# Designing a Minibinder Against a Nickel Superoxide Dismutase

## The target and its site

Our target is Superoxide dismutase, Ni, an enzyme that uses nickel to dispose of superoxide. The sequence used here may be one domain of it.

Target sequence: MSLLYRVARLLDRVSPAPVAYAHCDIPCGIYDPHHAQMAAHTVVRMVDLINQLEKPGTSSTPEQRQEYTNKLARYIATKEQHSEIAKHEVRVLWGDYFKPDHLKTFPELNDLIWKALKAGSKARQEISLQAAEDLLKATNDIASIYWKTKGLETMRVKAPYPTERETSMGVPAPWTAERRTRGPARPRR

The site is largely greasy. Pro160, Pro172 and Pro174 line it, with Trp147 and Trp175 as broad aromatic surfaces and Met155, Met169 and Val171 between them. Polar and charged groups sit among these: Asp32, His34, Lys150 and Arg182.

The binder is a 64-residue minibinder, and two of its helices make the contacts.

Starting design: SKEEIEEAIEELDEAYYDILEIYKALMERGDISQEQKIALFNAMINYNTSYARIREFLIELLNQ

The predicted pose of the binder on its target:
């Protein structure tokens, strides 16, 4: 019995990428636009970090050059990984969550999905702040549609990352100046 | 009853606004580190997702 057979049996016991299944790639009815939005924020951050790296000069030591190369490679790898995560999460929402009636209500949806996937591909292949920001904007716009399909309004809030970019959140309909008191009175603040 | 479900939705929405006000007040503090702000933001986003799921369930009950 060869070593290859033993390895093959072990691999058959290990489920493929269980983390990928946790974001509802399987029809589980649990969806979250936050995953695409967070991946897009990470892409923007990696591009900013790449652009902020101090390139080695003629006086740099071999160790300093190796340190620069290692940081650049790690930032690029993370940028590419999260560009693909964002694209994957967008495809999951488009293919598994959104229904034909949603396309009627939100005719811009297919264009937004297309834009997100194209920006994601460019952000993966290039060091482009514009592509990263386009990806983030498209994922926020898609998330806003997602919240509206849940019967919610949307609000843009500034994410507390150094880039200060926005994230779309679902919120209840605008709060009126006078609150209804059909239930227990709300404690004073 | 339908009245009870409607009241639950209203209470859920009111709780969300209260949490959002607490969140905004905390994010304005000068004594919270950037790392703490990021953790709080992620927690608020996770809450937003759970809130939307619970709200949808209540609406489905109301409309059955």
């Amino acid at each position: 019995m060869s070593l290859l057979y033993r390895v093959a049996r072990l691999l058959d016991r290990v489920s493929p990428a269980p983390v990928a299944y946790a974001h509802c790639d399987i029809p589980c009815g649990i969806y979250d636009p936050h995953h695409a939005q967070m991946a897009a924020h990470t892409v923007v951050r990696m591009v900013d970090l790449i652009n902020q790296l101090e390139k080695p000069g003629t006086s740099s030591t071999p160790e300093q050059r190796q340190e620069y190369t290692n940081k650049l490679a790690r930032y690029i790898a993370t940028k590419e990984q999260h560009s693909e995560i964002a694209k994957h999460e967008v495809r999951v929402l488009w293919g598994d969550y959104f229904k034909p009636d949603h396309l009627k209500t939100f005719p811009e949806l297919n264009d937004l999905i297309w834009k997100a996937l194209k920006a994601g591909s460019k952000a993966r292949q290039e060091i482009s702040l514009q592509a990263a920001e386009d990806l983030l904007k498209a994922t926020n716009d898609i998330a806003s549609i997602y919240w509206k399909t849940k019967g919610l309004e949307t609000m843009r809030v500034k994410a507390p990352y150094p880039t200060e970019r926005e994230t779309s959140m679902g919120v209840p309909a605008p709060w009126t100046a006078e609150r209804r008191t059909r239930g227990p009175a709300r404690p004073r603040r | 009853s339908k009245e009870e479900i409607e009241e639950a939705i209203e209470e859920l929405d009111e709780a969300y606004y209260d949490i959002l006000e607490i969140y905004k007040a905390l994010m304005e503090r000068g004594d919270i580190s950037q790392e703490q702000k990021i953790a709080l933001f992620n927690a608020m986003i996770n809450y937003n997702t759970s809130y939307a799921r619970i709200r949808e369930f209540l609406i489905e009950l109301l409309n059955q």

In helix 1, Tyr16 and Tyr17 reach the target's proline stretch. In helix 2, Ile45 and Asn48 face His34, Trp147 and Met169, while Glu56 pairs with Lys150. Everything that follows, structures and outcomes alike, is computed; no assay has tested any of it.

## Step 1: Y17M/I45L

The double mutation Y17M/I45L is predicted to bind better than the starting design, so it becomes the working design. Tyr17 hydrogen-bonds to the target backbone at Pro172 and Ala173 and packs against Pro172 and Trp175. Met17 gives up those hydrogen bonds and rests on Val171 and Pro172. Leu45 keeps Ile45's contacts with His34 and Met169 and adds Met38. The pose also shifts. Both new side chains suit a nonpolar surface, but this step can't tell us which one matters.

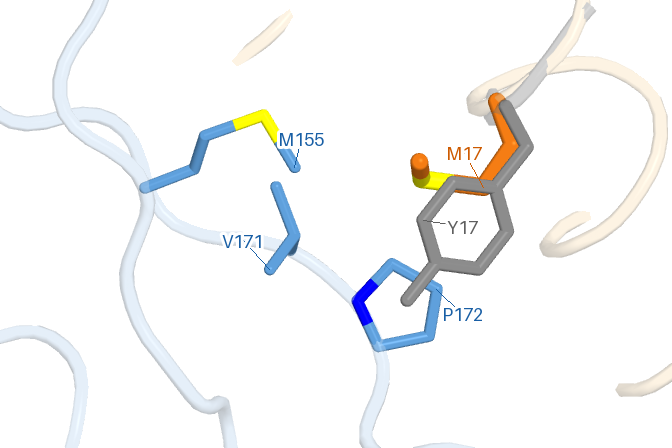
Close-up of Y17M with target residues Met155, Val171 and Pro172; the old side chain is gray, the new one orange and the target's residues blue. The close-ups each come from a single predicted structure, whose polar contacts are dashed; some don't hold up in repeat predictions, and the text doesn't count them.

## Step 2: Y16F

Y16F is predicted to bind better, and we carry it forward. Position 16 is in helix 1, beside the mutation we have just made. Tyr16 hydrogen-bonds to the backbone of target Gly170 while packing on Val171 and Pro172. Phe16 loses the hydroxyl, and that bond with it, but keeps both packing contacts. A likely reading is that a purely nonpolar ring suits valine and proline better here than one carrying a polar group.

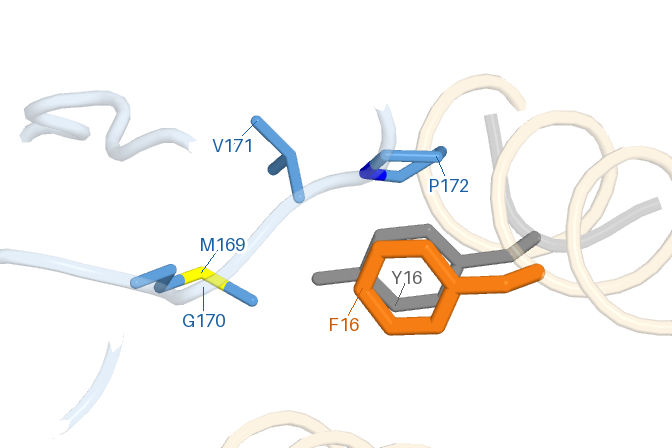
Close-up of Y16F with target residues Met169, Gly170, Val171 and Pro172.

## Step 3: E10Q/R53Q

E10Q/R53Q is predicted to bind about as well as the working design, which stays as it is. On helix 1, Glu10 only grazes target Arg179, whereas Gln10 hydrogen-bonds to the backbone of Thr176 and packs on Arg180. On helix 2, Arg53 hydrogen-bonds to the backbone of Tyr31, and Gln53 keeps just a light touch on Ile30 and Tyr31. Perhaps the gain at one end offsets the loss at the other, but the pair can't be separated.

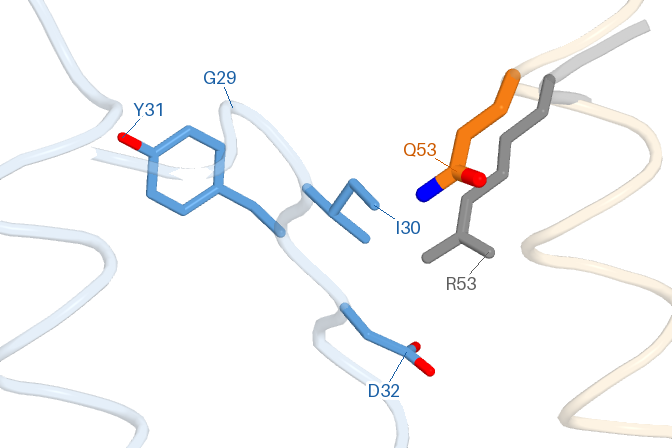
Close-up of R53Q with target residues Gly29, Ile30, Tyr31 and Asp32.

## Step 4: N48L

N48L is predicted to bind better, and it joins the working design. Asn48, in the middle of helix 2, hydrogen-bonds to target His34 and to the backbone of Gly170, and packs on His34, Trp147 and Met169. Leu48 drops both hydrogen bonds and sits against Trp147, Met169 and Gly170. The pose shifts too, bringing Met17 onto Pro174 and Leu20 onto Trp175. Our inference is that a nonpolar side chain fits better between a tryptophan and a methionine.

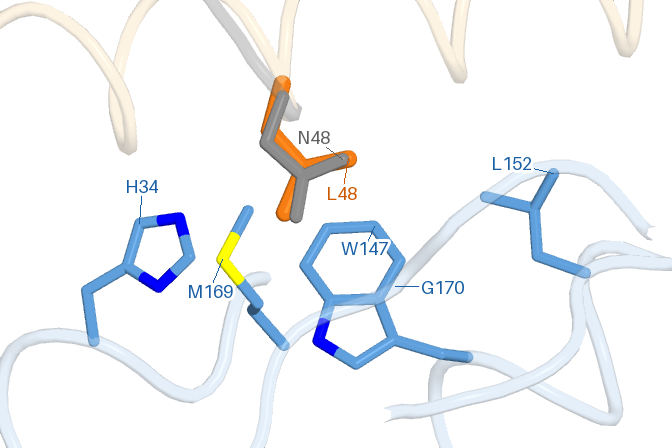
Close-up of N48L with target residues His34, Trp147, Leu152, Met169 and Gly170.

## Step 5: M17Q

We return to position 17 with M17Q, which is predicted to bind worse and is not kept. In the working design, Met17 touches target Pro172, Pro174 and Trp175. Gln17 holds on to Pro172 alone, and nearby Lys24 loses Trp175. The two side chains are similar in length, so the polar amide is the likely problem among prolines and an aromatic ring.

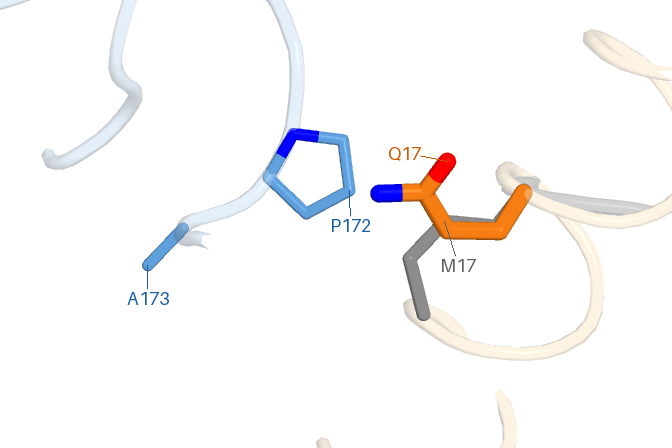
Close-up of M17Q with target residues Pro172 and Ala173.

## Step 6: A8M

A8M is predicted to bind about the same, so the working design stands. Position 8 lies near the start of helix 1, and neither Ala8 nor Met8 makes a steady contact with the target. A larger side chain presumably has little to offer where it has nothing to touch.

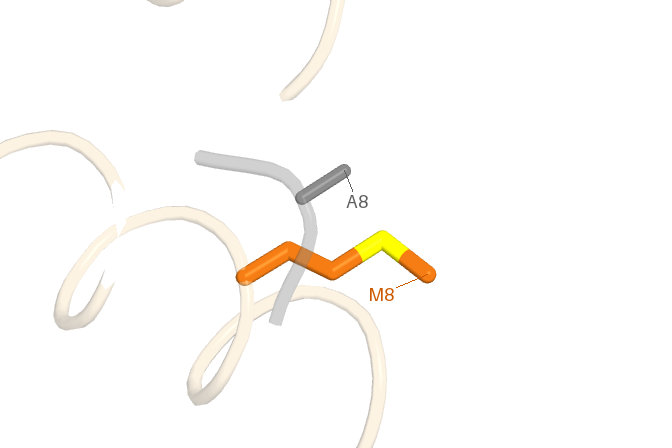
Close-up of A8M, with no target residue close enough to be drawn.

## Step 7: M17E

M17E is predicted to bind far worse, and we leave it behind. Glu17 still touches target Pro172 and Trp175 but loses Pro174. The pose shifts, and both Leu20 and Glu21 come away from Trp175. A negative charge probably sits badly on this nonpolar patch.

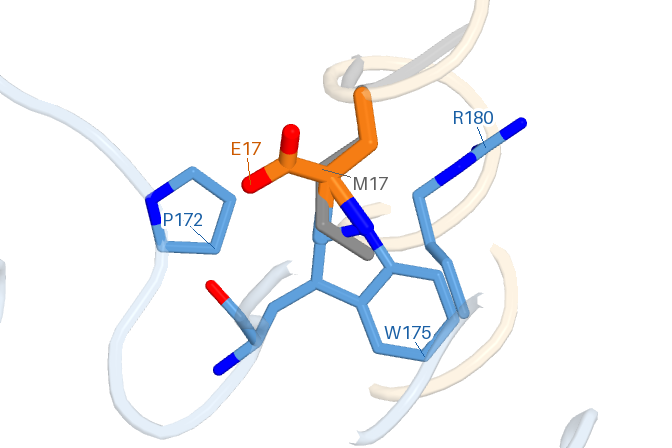
Close-up of M17E with target residues Pro172, Trp175 and Arg180.

## Step 8: K24L

K24L is predicted to bind better and enters the working design. Position 24 is further along helix 1, facing target Trp175. Lys24 packs on that tryptophan, and so does Leu24; the partner is unchanged, though Leu20 loses Met155. The plausible difference is charge: leucine covers the aromatic surface without bringing a charged group to it.

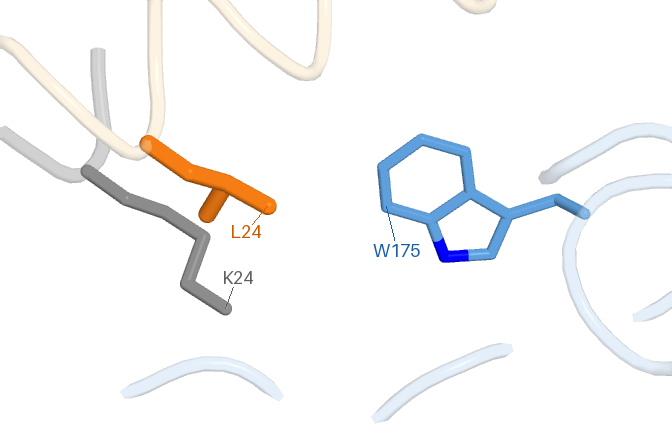
Close-up of K24L with target residue Trp175.

## Step 9: I38V

I38V is predicted to bind about the same and is not carried forward. Ile38, in helix 2, packs on target Pro160 and Tyr161, and Val38 keeps both contacts. The two side chains are alike in character and differ by one carbon, so this spot seems to tolerate a slightly smaller group.

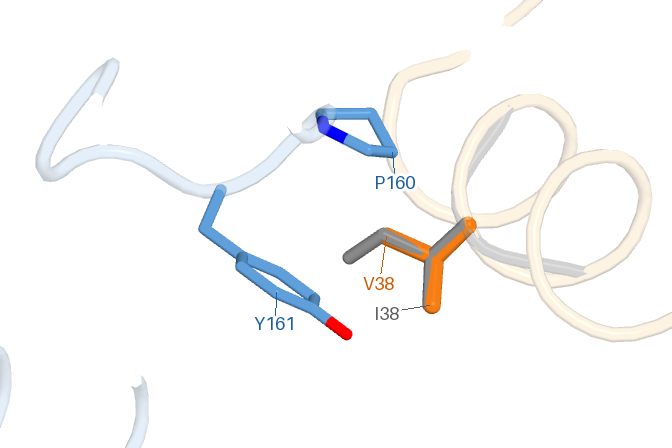
Close-up of I38V with target residues Pro160 and Tyr161.

## Step 10: A52I

A52I is predicted to bind far worse, so the working design keeps its alanine. Ala52, on helix 2, only brushes target Trp147 and Leu152. Ile52 packs on both and on Lys150 as well, yet other contacts disappear: Phe16 from Val171, Phe41 from Ala159 and Leu48 from Met169. The added bulk may crowd the interface, costing more than its own contacts return.

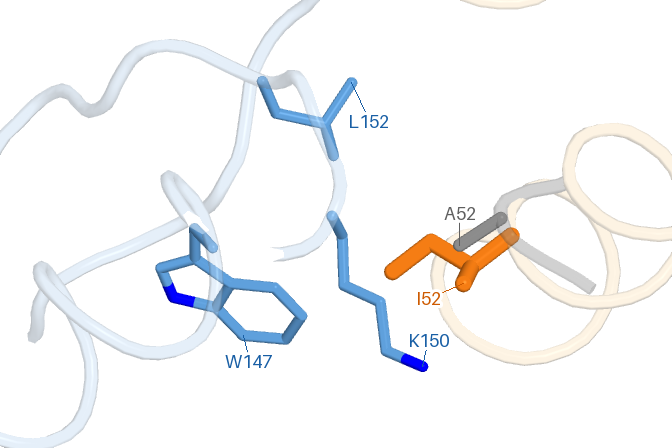
Close-up of A52I with target residues Trp147, Lys150 and Leu152.

## Step 11: I22L/N42M

I22L/N42M is predicted to bind about the same, and the working design is unchanged. Ile22, in helix 1, grazes target Leu4, while Leu22 packs on Val7. Asn42, in helix 2, grazes Met38, and Met42 packs on it properly. The extra contacts bring no predicted benefit, and nothing in them explains why.

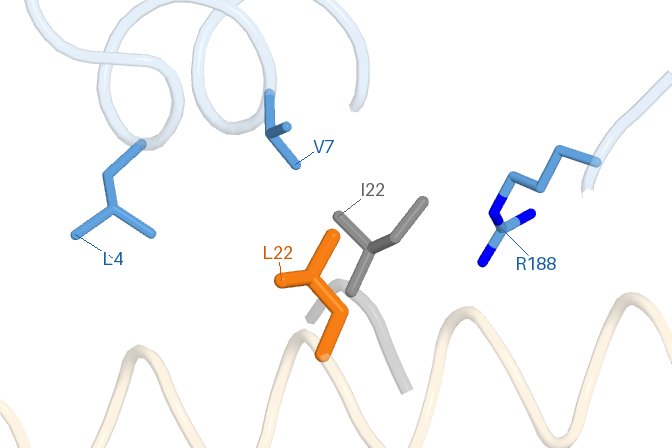
Close-up of I22L with target residues Leu4, Val7 and Arg188.

## Step 12: L48M

At position 48 we now try L48M, which is predicted to bind worse and is set aside. Met48 touches the same target residues as Leu48: Trp147, Met169 and Gly170. Leu20 even gains Met155. The contacts don't account for the drop.

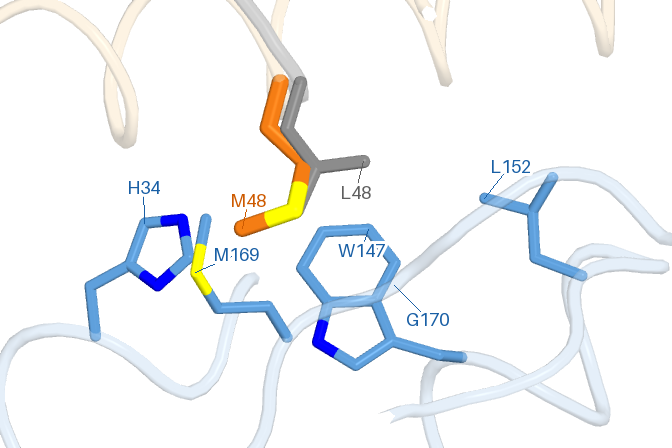
Close-up of L48M with target residues His34, Trp147, Leu152, Met169 and Gly170.

## Step 13: R55A

R55A is predicted to bind far worse, and the arginine stays. Arg55, late in helix 2, hydrogen-bonds to the backbone of target Gly151 and packs on Leu152. Ala55 loses both and only skims Arg179. The pose shifts, and Met17 lets go of Pro174 and Trp175. Alanine is probably too short, and has no polar group to replace the lost hydrogen bond.

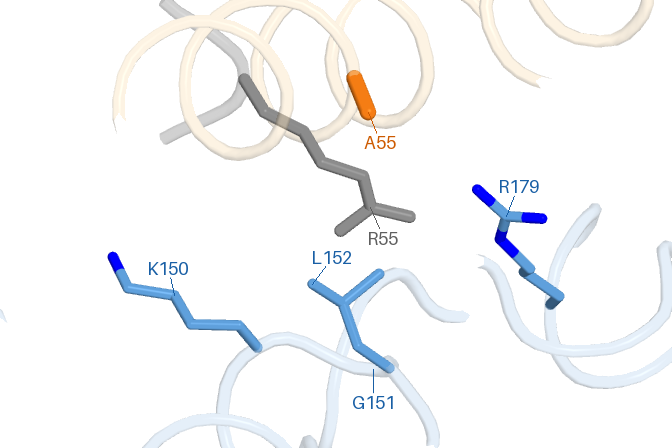
Close-up of R55A with target residues Lys150, Gly151, Leu152 and Arg179.

## Step 14: E21W/I22P

E21W/I22P is predicted to bind worse, so neither mutation is kept. Glu21, in helix 1, packs on target Trp175 and forms a salt bridge with Arg182; Trp21 barely meets Arg186. Ile22's light touch on Leu4 vanishes with Pro22. The pose shifts, and Leu20 and Leu24 both leave Trp175. Losing the charge pair may contribute, but a proline within a helix could also do harm, and the two effects are tangled.

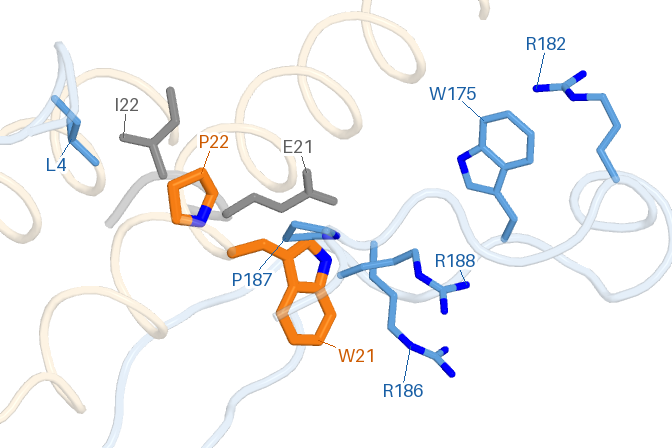
Close-up of E21W/I22P with target residues Leu4, Trp175, Arg182, Arg186, Pro187 and Arg188.

## Step 15: L45S

L45S is predicted to bind about the same, and Leu45 remains. In the working design, Leu45 packs on target His34 and hydrogen-bonds to it through its own backbone. Ser45 also packs on His34 and hydrogen-bonds to it. Histidine can accommodate polar and nonpolar neighbours alike, which may be why this swap is nearly neutral.

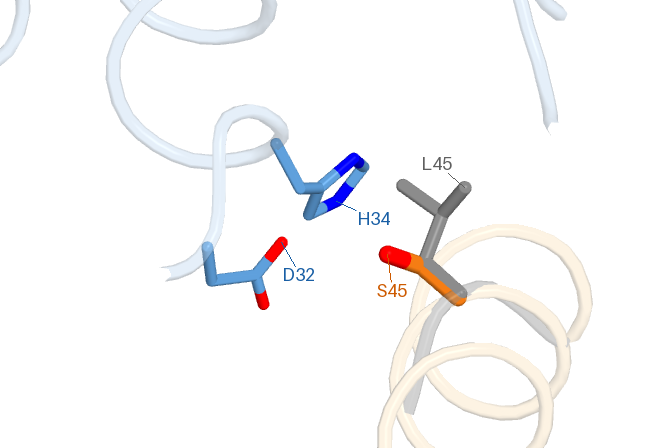
Close-up of L45S with target residues Asp32 and His34.

## Step 16: I22V/L48P

I22V/L48P is predicted to bind far worse and goes no further. Val22 loses the faint contact with target Leu4. Pro48 keeps Trp147 and Gly170 but loses Met169, and the His34 hydrogen bonds from Leu45 and Thr49 go as well. Proline fits poorly in the middle of a helix, so it is the likelier culprit, though the pair was tested together.

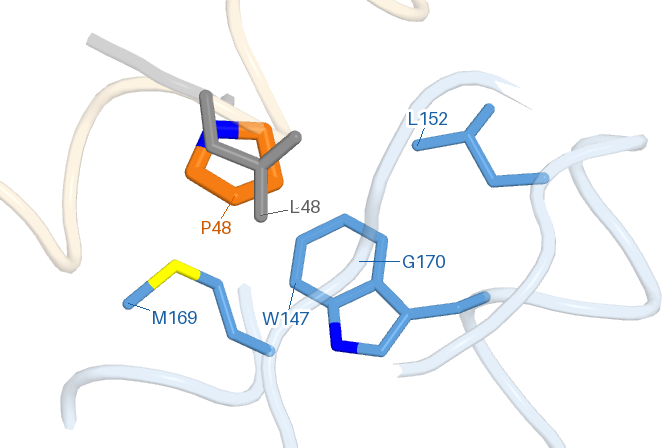
Close-up of L48P with target residues Trp147, Leu152, Met169 and Gly170.

## Step 17: Q36E/L48N

Q36E/L48N is predicted to bind worse, and the working design holds. Residue 36 has no steady target contact as either glutamine or glutamate. Asn48 packs on target Trp147 and Met169 and regains the hydrogen bond to Gly170's backbone. That bond again seems not to repay the loss of a nonpolar side chain, in keeping with N48L, although Q36E may play a part.

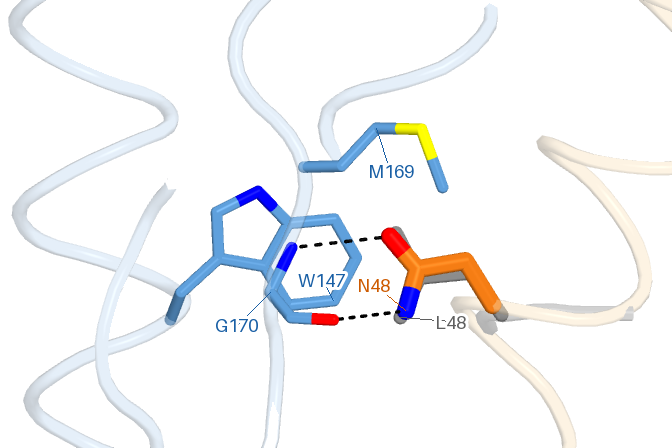
Close-up of L48N with target residues Trp147, Met169 and Gly170.

## Step 18: L20V

L20V is predicted to bind far worse and is not adopted. Leu20, in helix 1, packs on target Met169 and Trp175. Val20 still reaches both, but Phe16 loses Val171. Valine is smaller, so it may fill the space less well.

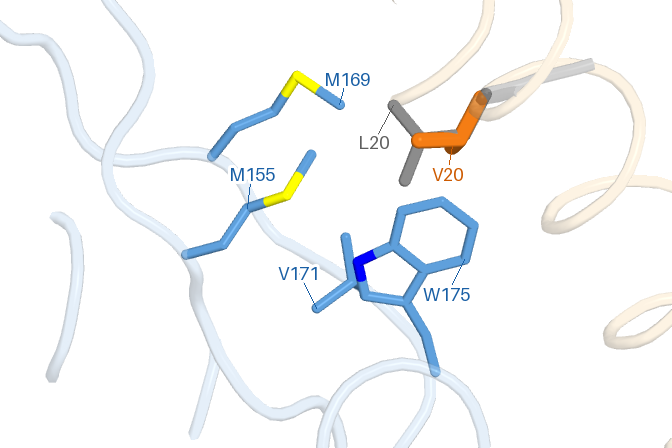
Close-up of L20V with target residues Met155, Met169, Val171 and Trp175.

## The final design

The best design is the one standing after K24L. It carries Y16F, Y17M, K24L, I45L and N48L, and is predicted to bind far better than the starting design, with a confidently modelled interface.

Final design: SKEEIEEAIEELDEAFMDILEIYLALMERGDISQEQKIALFNAMLNYLTSYARIREFLIELLNQ

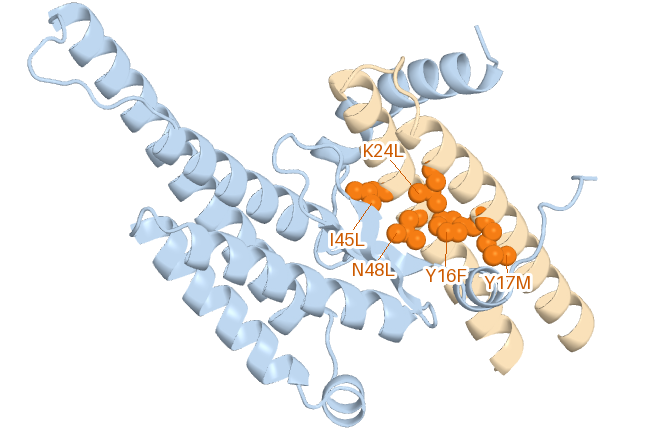
The whole final complex, with the target pale blue, the binder pale orange and the side chains that differ from the start shown as orange spheres.

## What this target wants from a binder

The predictions favor a nonpolar helix 1 face against the target's prolines, Val171 and Trp175. Phenylalanine does better than tyrosine at 16, and leucine better than lysine at 24. Position 17 favors methionine over glutamine and, more strongly, over glutamate. Position 20 wants leucine's full size, not valine's.

On helix 2, position 48 favors leucine against Trp147 and Met169. Asparagine and methionine both look weaker, and proline is best avoided. Position 52 should stay small. Position 38 accepts isoleucine or valine, and position 45 accepts leucine or serine beside His34.

Polar groups still earn a place at the edges. Arg55, which reaches Gly151 and Leu152, looks important. Glu21's salt bridge with Arg182 is worth keeping, though its only test came alongside a proline. The broader lesson is that adding contacts is not enough: A52I gains several and is still predicted to bind far worse.